# Refining a minibinder against a CENP-V/GFA domain-containing protein

The starting design was a 63-residue minibinder that rested its first and third helices against a CENP-V/GFA domain-containing protein from Paracoccaceae.

Target sequence: MTTLRTYPGACFCGAVRFEVDGDLSHGTMRCNCRFCRKMRYWEMRLPDPDGLRILSGAQAIAITPSQHPLGEGEAMQHAFCQSCGTRLWTKGNIAEMGGRVTLVFVPALEDVAIDELLAAPVHYANGAENDWWHAPADTAHL

Starting binder sequence: NRDAEKLYFAEALIDNPGDLEKARELYKKAKESGDEVLVNYVKFYIVYYYGIPPDDDFWKEFQ

Predicted complex (target, then binder):
């Protein structure tokens, strides 16, 4: 019996609509690295990195890259809606985290009750020190 | 492909929440495969989804 749920997602303006297969109750992530600080990133990793389907608005999706977290490797690809700026997801390939990742921006998920959001566990990663396995000392600002 | 193997391990962990013996069994299977990417994938789920950080006693038998 699978515990994965299909979540609808959308940007703020509605131009982009998508679905993802995940489970907020099993964990989300926040990170103190410079990118995540600037983007206010709160993410849910999809167990299947291909468990995302664009339903409409693919033409409104833009991608910005960033350097692989460990310095060498494939650039991270950050999707956002170019009409309204909503962050949507990040895709990458990080062998140290188990290969391909699809990290969905949690605030872009639709049909999530406030109690589900409040109950979702948050793992804090110390990306500023390239240590995604341990929380940093200070997390209140994340 | 390798992504199908990862999904198998993830679903087994998700379907057995809190079952530490099952988690150890799955991690051991991943290590025996010799595929370090798969090992890191399974470790991610045990650390993040079971809430078992890498310095927890859970990991000592694998050192």
């Amino acid at each position: 019996m699978t515990t994965l749920r299909t979540y609808p997602g959308a940007c703020f303006c509605g131009a982009v609509r998508f679905e993802v297969d995940g489970d907020l109750s099993h964990g989300t992530m926040r990170c103190n690295c410079r990118f995540c600080r600037k983007m206010r990133y709160w993410e849910m990793r999809l167990p299947d990195p291909d468990g995302l389907r664009i339903l409409s608005g693919a033409q409104a999706i833009a991608i910005t890259p960033s350097q692989h977290p460990l310095g060498e490797g494939e650039a991270m690809q950050h999707a956002f809606c170019q009409s309204c700026g909503t962050r949507l997801w990040t895709k990458g390939n990080i062998a140290e985290m188990g290969g391909r990742v699809t990290l969905v921006f949690v605030p872009a998920l639709e049909d999530v009750a406030i109690d589900e959001l409040l109950a979702a566990p948050v793992h804090y990663a110390n990306g500023a020190e390239n240590d995604w396995w341990h929380a940093p000392a200070d997390t209140a600002h994340l | 492909n390798r992504d199908a193997e990862k999904l198998y391990f993830a679903e087994a962990l998700i379907d057995n929440p809190g079952d530490l013996e099952k988690a150890r069994e799955l991690y051991k299977k991943a290590k025996e495969s010799g595929d370090e990417v798969l090992v890191n994938y399974v470790k991610f789920y045990i650390v993040y989804y079971y809430g078992i950080p890498p310095d927890d006693d859970f990991w000592k038998e694998f050192q």

On binder helix 1, D3 formed a salt bridge with target R100, L7 lay against target P47 and D48, and I14 met target H26. On helix 3, V37, N40, Y41 and F44 covered the target stretch from A95 to G98, while Y48 reached target M29 and H123. Binder K43, F44, V47 and P54 gathered around target W133.

All structures here were computed, and every effect on binding is a prediction, not a measurement.

## Step 1: Y48M

The Y48M variant's predicted binding paralleled that of the starting design. Methionine preserved the packing of helix 3 against target M29 and H123 but gave up hydrogen bonds to H123 and the W132 backbone, suggesting that those bonds were dispensable. The starting sequence remained the working design.

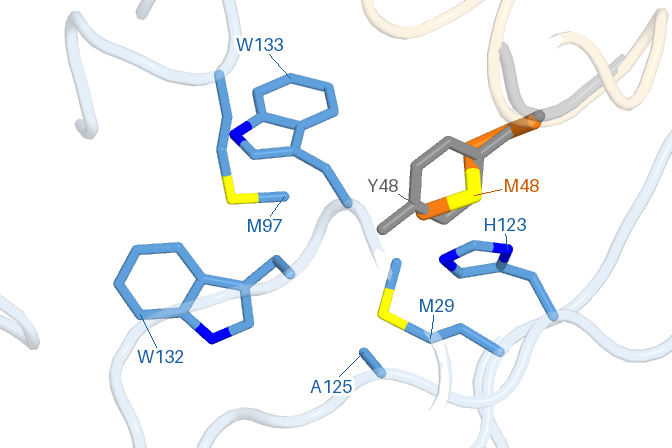
Y48M is shown with the old side chain gray, the new one orange, and target residues, including M29, H123 and W132, blue. Only one of the repeated predictions is pictured each time, with dashes for its possible hydrogen bonds; a bond that most other predictions lack is treated as absent in the text.

## Step 2: I14K

The binder with I14K was expected to bind about as avidly as the working design. On helix 1, lysine still met target H26, and it added packing with T2, a salt bridge to D23 and a hydrogen bond to S25. Losses elsewhere, including binder F44's contact with target W133, may have offset these gains. The replacement was not kept.

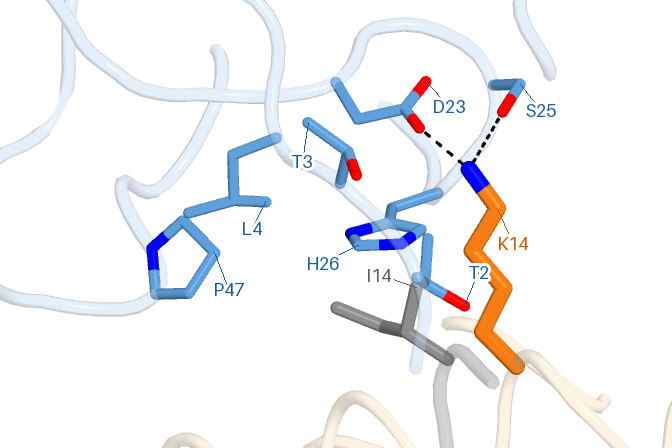
I14K appears with target T2, D23, S25 and H26.

## Step 3: E11N, N40H and F44Y

With E11N, N40H and F44Y, predicted engagement with the target faded. Binder E11 had only grazed target T2, but N40 had bonded to the target's A95 backbone, and F44 had nestled among target M29, R45, M97 and W133. The variant could not be placed reliably on the target, so the cause stayed unclear. It was discarded.

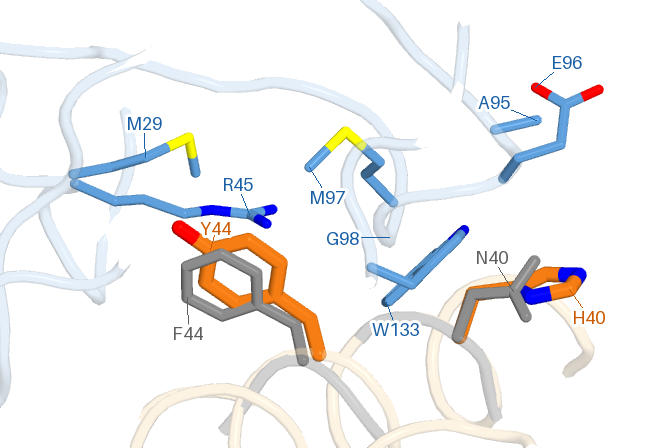
F44Y and N40H appear with target M29, R45, A95, E96, M97 and W133.

## Step 4: I14R, P17K and D55E

Together, I14R, P17K and D55E seemed to leave computed affinity higher. Arginine retained isoleucine's contact with target H26 and also reached T2. At two previously unengaged binder loop positions, K17 brushed target S25 and H26, and E55 hydrogen-bonded to target H134, perhaps because glutamate reaches farther than aspartate. No single replacement could be credited, and all three entered the working design.

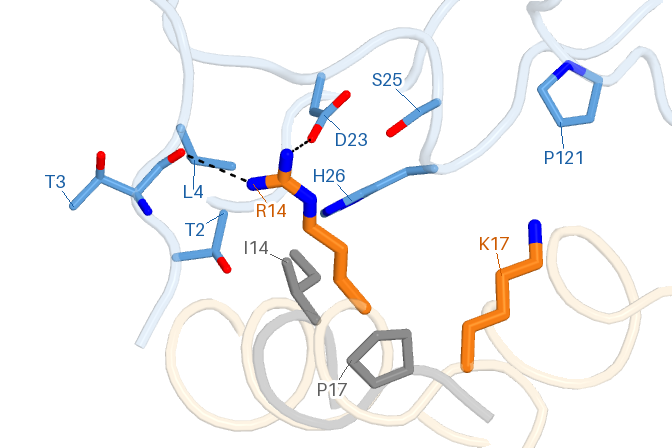
I14R and P17K appear with target T2, S25 and H26.

## Step 5: Y49I

In the model, the Y49I mutant looked like a setback. Tyrosine on helix 3 had spanned target H26 and G27, whereas isoleucine touched only H26. The shorter, branched side chain probably covered this surface less well, and tyrosine stayed.

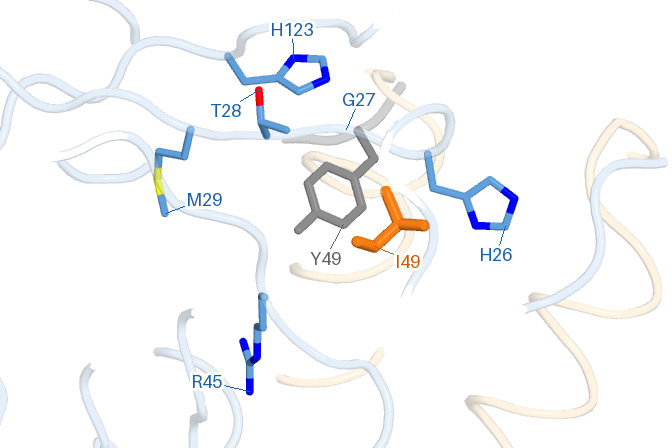
Y49I is drawn beside target H26, G27 and H123.

## Step 6: V37Y

Modelled binding was diminished by V37Y. Tyrosine kept valine's contacts with target A95 and G98 and added G99. Farther along helix 3, however, K43 lost target W133, F44 lost target R45, and Y48 lost its bond to the target's W132 backbone. The bulky ring may have shifted the helix. Valine was retained.

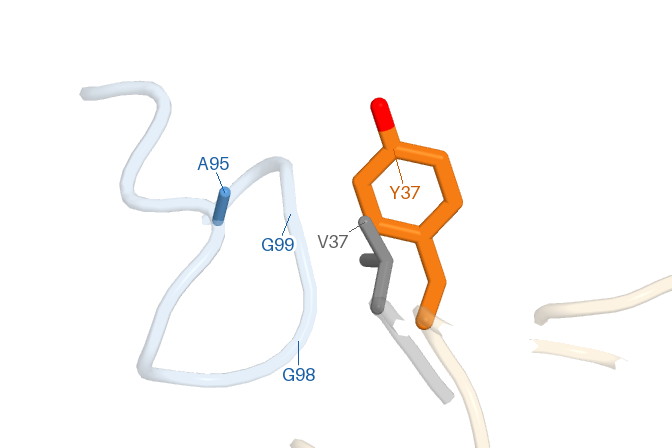
V37Y is drawn beside target A95, G98 and G99.

## Step 7: E11Y, Y41F and V47I

The variant with E11Y, Y41F and V47I underperformed the working design in predicted binding. Binder Y11 gained packing against target L4, and I47 met target W133 as valine had. Without its hydroxyl, binder residue 41 kept target R45 but lost G98. That loss was a plausible cause, though never isolated. None of the three was kept.

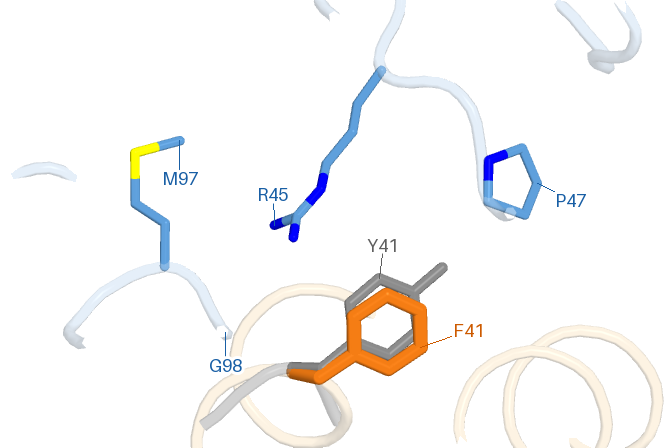
Y41F is shown with target R45, P47, M97 and G98.

## Step 8: D3M, L7E and V37F

The binder with D3M, L7E and V37F was expected to bind far less avidly than the working design. No dependable bound structure emerged. Possible causes included removing binder D3's salt bridge to target R100, placing glutamate near the acidic target D48, and crowding target A95 and G98 with a ring. The set was rejected.

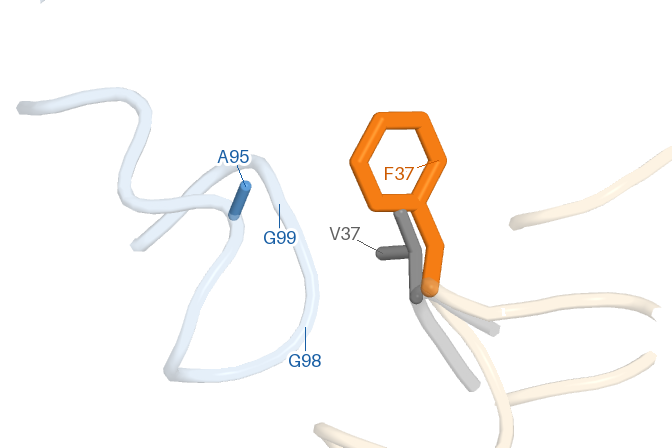
V37F is shown with target A95, G98 and G99.

## Step 9: A10Y

The A10Y variant's predicted engagement intensified. Alanine on helix 1 had scarcely reached target P47, whereas tyrosine lay against L4, H26 and P47. Nearby, binder L7 also settled onto target P47. The ring apparently filled space that a methyl group had left empty, and Y10 joined the working design.

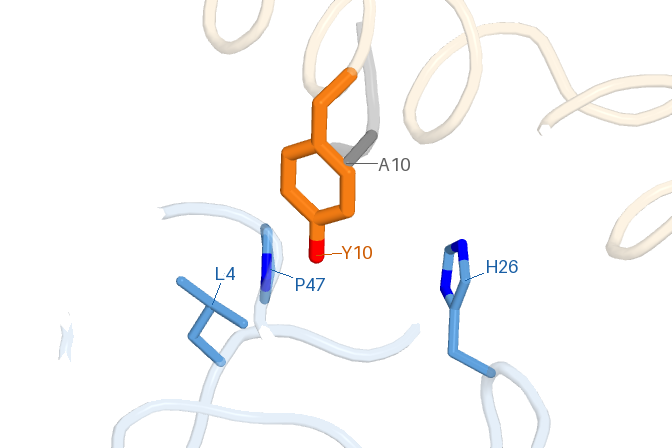
A10Y appears among target L4, H26 and P47.

## Step 10: N40L

N40L seemed to leave computed affinity lower. Leucine touched target A95 and W133 but gave up asparagine's packing against E96 and its hydrogen bond to the A95 backbone. A compact polar side chain probably suited the end of this target helix better, and asparagine stayed.

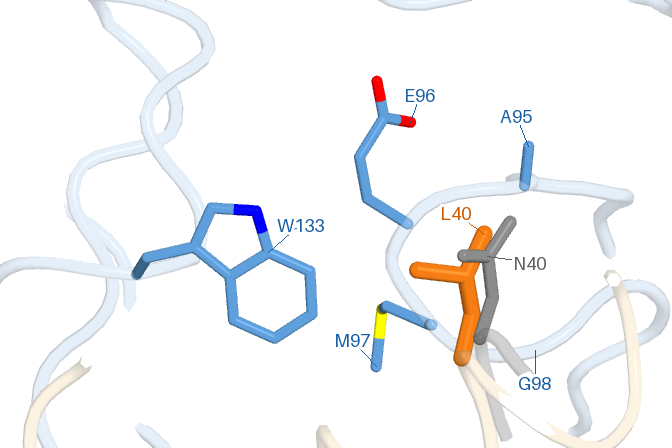
N40L appears with target A95, E96 and W133.

## Step 11: L7Q

The L7Q mutant looked like a move backward in predicted binding. Leucine had rested on target P47 and D48, while glutamine found no lasting contact, and binder D3 lost its salt bridge to target R100. The proline ring likely favored a nonpolar neighbor. Leucine was retained.

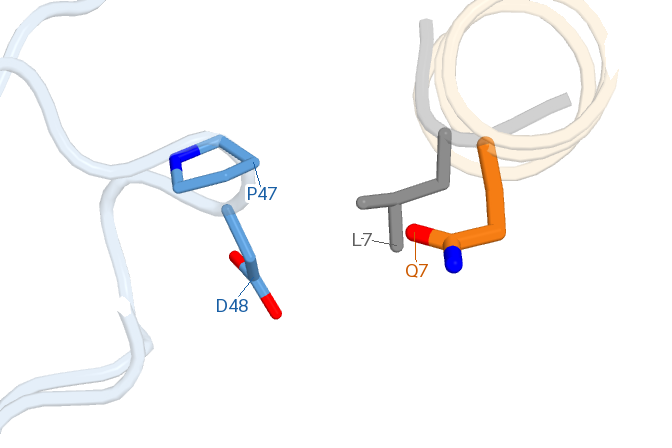
L7Q is drawn beside target P47 and D48.

## Step 12: Y48M

Y48M was examined again, now in a binder carrying Y10, R14, K17 and E55, and it enhanced predicted binding. Methionine kept the packing against target M29 and H123 and a backbone hydrogen bond to H123, while shedding tyrosine's contacts with M97, W132 and W133.

These contacts did not explain the gain, but the contrast with step 1 suggested that a replacement's value depended on the surrounding sequence. M48 entered the working design.

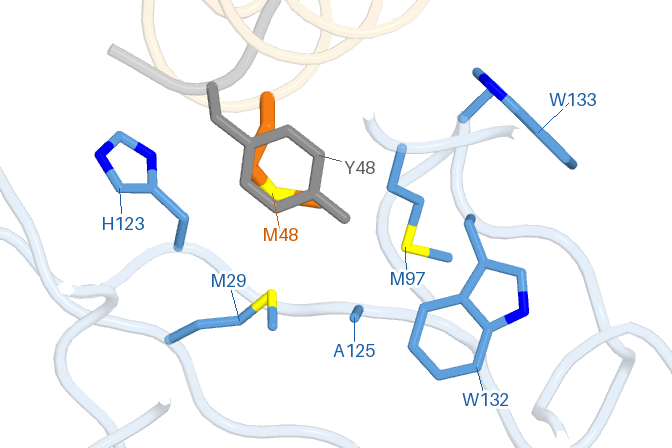
Y48M is drawn with target M29, M97, H123, W132 and W133.

## Step 13: Y45D

The Y45D variant's modelled binding matched that of the working design. On helix 3, aspartate preserved the packing and hydrogen bond with target H26 and added a salt bridge to target R45. The cost of stripping water from the charges may have cancelled the benefit. The replacement was not adopted.

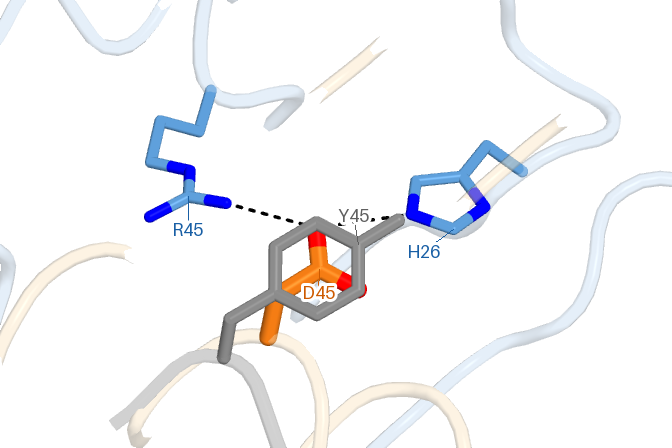
Y45D is shown with target H26 and R45.

## Step 14: D3N, E11F and F44W

The binder with D3N, E11F and F44W was expected to bind about as avidly as the working design. Binder N3 traded the salt bridge with target R100 for hydrogen bonds to D48 and D50. Where glutamate had been unengaged, F11 covered target T2, T3 and L4. Binder W44 kept target M97 and added M29 and R45. The extra contacts brought no evident net benefit, and the set was dropped.

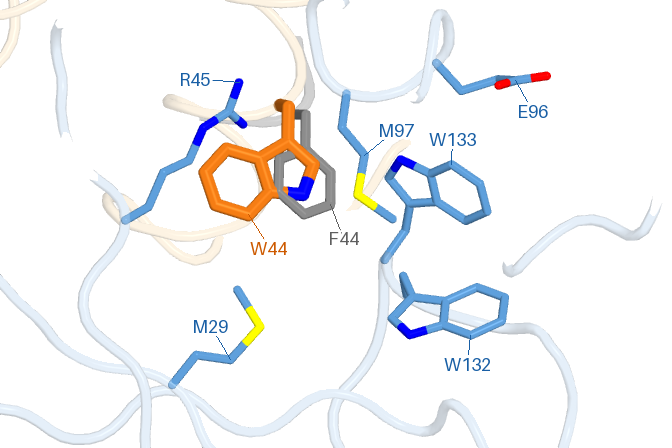
F44W is shown with target M29, R45, M97 and W133.

## Step 15: N40Y, V47I and Y49S

With N40Y, V47I and Y49S, predicted engagement faded sharply. Binder residues 40 and 47 kept their target partners, A95 and E96 for the former and W133 for the latter. Serine exchanged Y49's packing against target G27 and H123 for contact with H26 and a hydrogen bond to its backbone. Losing that ring may have contributed, as in step 5. The working design was unchanged.

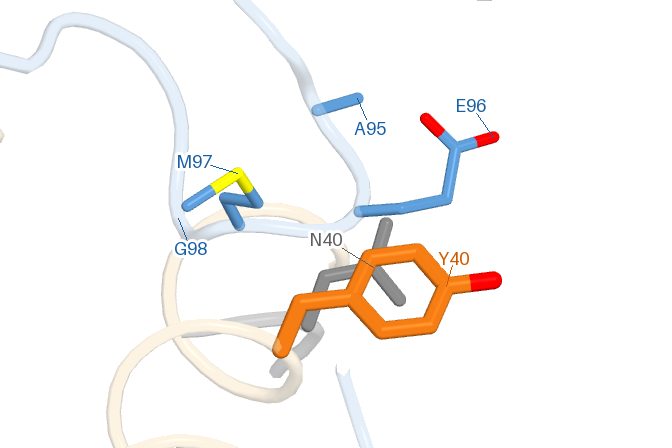
N40Y, one of the three replacements, appears with target A95 and E96.

## Step 16: N40Y

Alone, N40Y seemed to leave computed affinity lower. The hydrogen bond to the target's A95 backbone and the packing against A95 and E96 persisted, so the contacts offered no clear explanation. The drop was smaller than in step 15, implying that V47I, Y49S or both had added to that loss. Asparagine stayed.

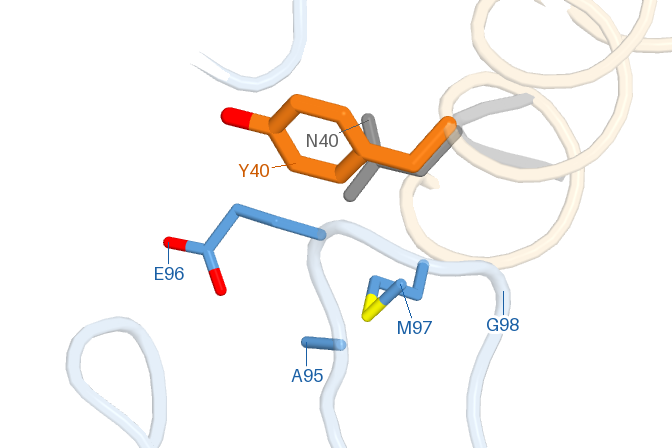
N40Y appears with target A95, E96, M97 and G98.

## Step 17: E11F, V37L and Y45D

The mutant with E11F, V37L and Y45D looked like an improvement in predicted binding. Binder F11 again covered target T2, T3 and L4. Leucine extended valine's contacts with target A95 and G98 to G99, without an aromatic ring's bulk. Binder D45 lost tyrosine's packing against target H26 but kept a hydrogen bond to it and paired with target R45.

Because Y45D alone had been neutral, the gain probably required at least one of the other replacements. All three entered the working design.

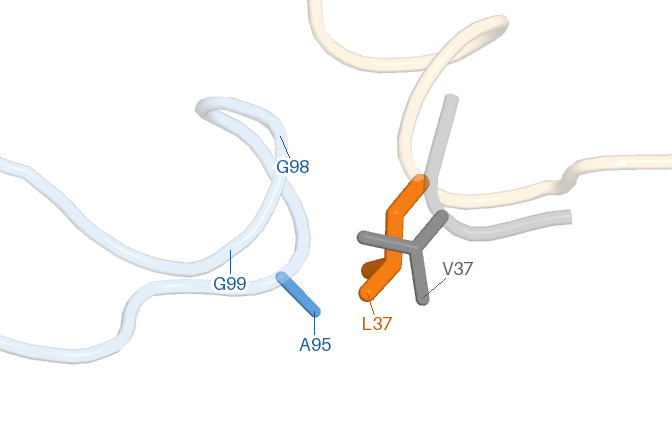
V37L is drawn beside target A95, G98 and G99.

## Step 18: L7N, Y10F and E55H

Modelled binding was greatly diminished by L7N, Y10F and E55H. Binder N7 only skimmed target P47 and D48, and H55 lost glutamate's hydrogen bond to target H134. Phenylalanine kept tyrosine's packing against target L4, H26 and P47. The polar replacement at position 7 echoed step 11, although its share of the loss could not be separated. None was kept.

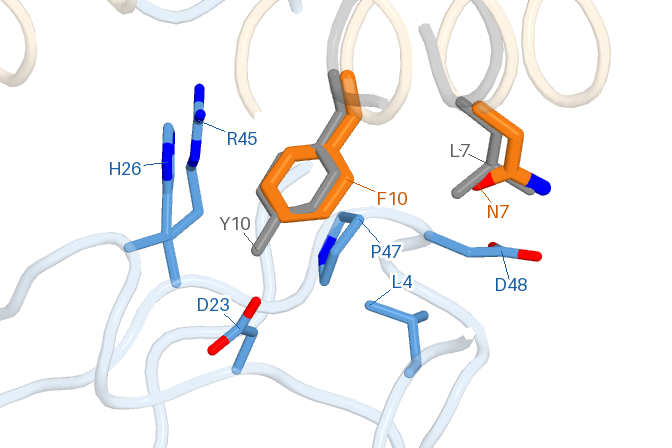
Y10F and L7N are drawn with target L4, H26, P47 and D48.

## The final design

The best design was the one from step 17, carrying A10Y, E11F, I14R, P17K, V37L, Y45D, Y48M and D55E. It was predicted to bind far better than the starting design, with a confidently modelled interface.

Final binder sequence: NRDAEKLYFYFALRDNKGDLEKARELYKKAKESGDELLVNYVKFDIVMYYGIPPEDDFWKEFQ

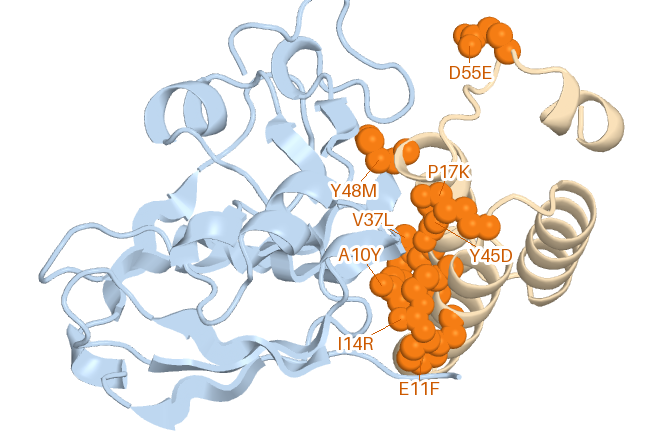
The final complex is shown with the target pale blue, the binder pale orange, and side chains that differ from the start as orange spheres.

## What the predictions favored

On binder helix 1, the predictions favored nonpolar and aromatic packing: leucine at position 7 against target P47, and tyrosine at 10 among target L4, H26 and P47. Binder F11 extended this surface along the target's N-terminus, though it was never tested alone.

On helix 3, they favored an aliphatic residue at 37 beside target A95 and G98, asparagine at 40 against the A95 backbone, and tyrosine at 49 over target H26 and G27. Methionine at 48, against target M29 and H123, helped only after other replacements. Binder Y41 and F44 remained as central aromatic contacts, with K43, V47 and P54 around target W133.

The favored design also paired binder D3, R14, D45 and E55 with target R100, D23, R45 and H134, respectively, although single replacements that added a salt bridge brought no predicted gain. The changes to avoid, by these predictions, were polar residues at binder position 7, aromatic rings at 37, leucine or a ring at 40, and smaller side chains at 49.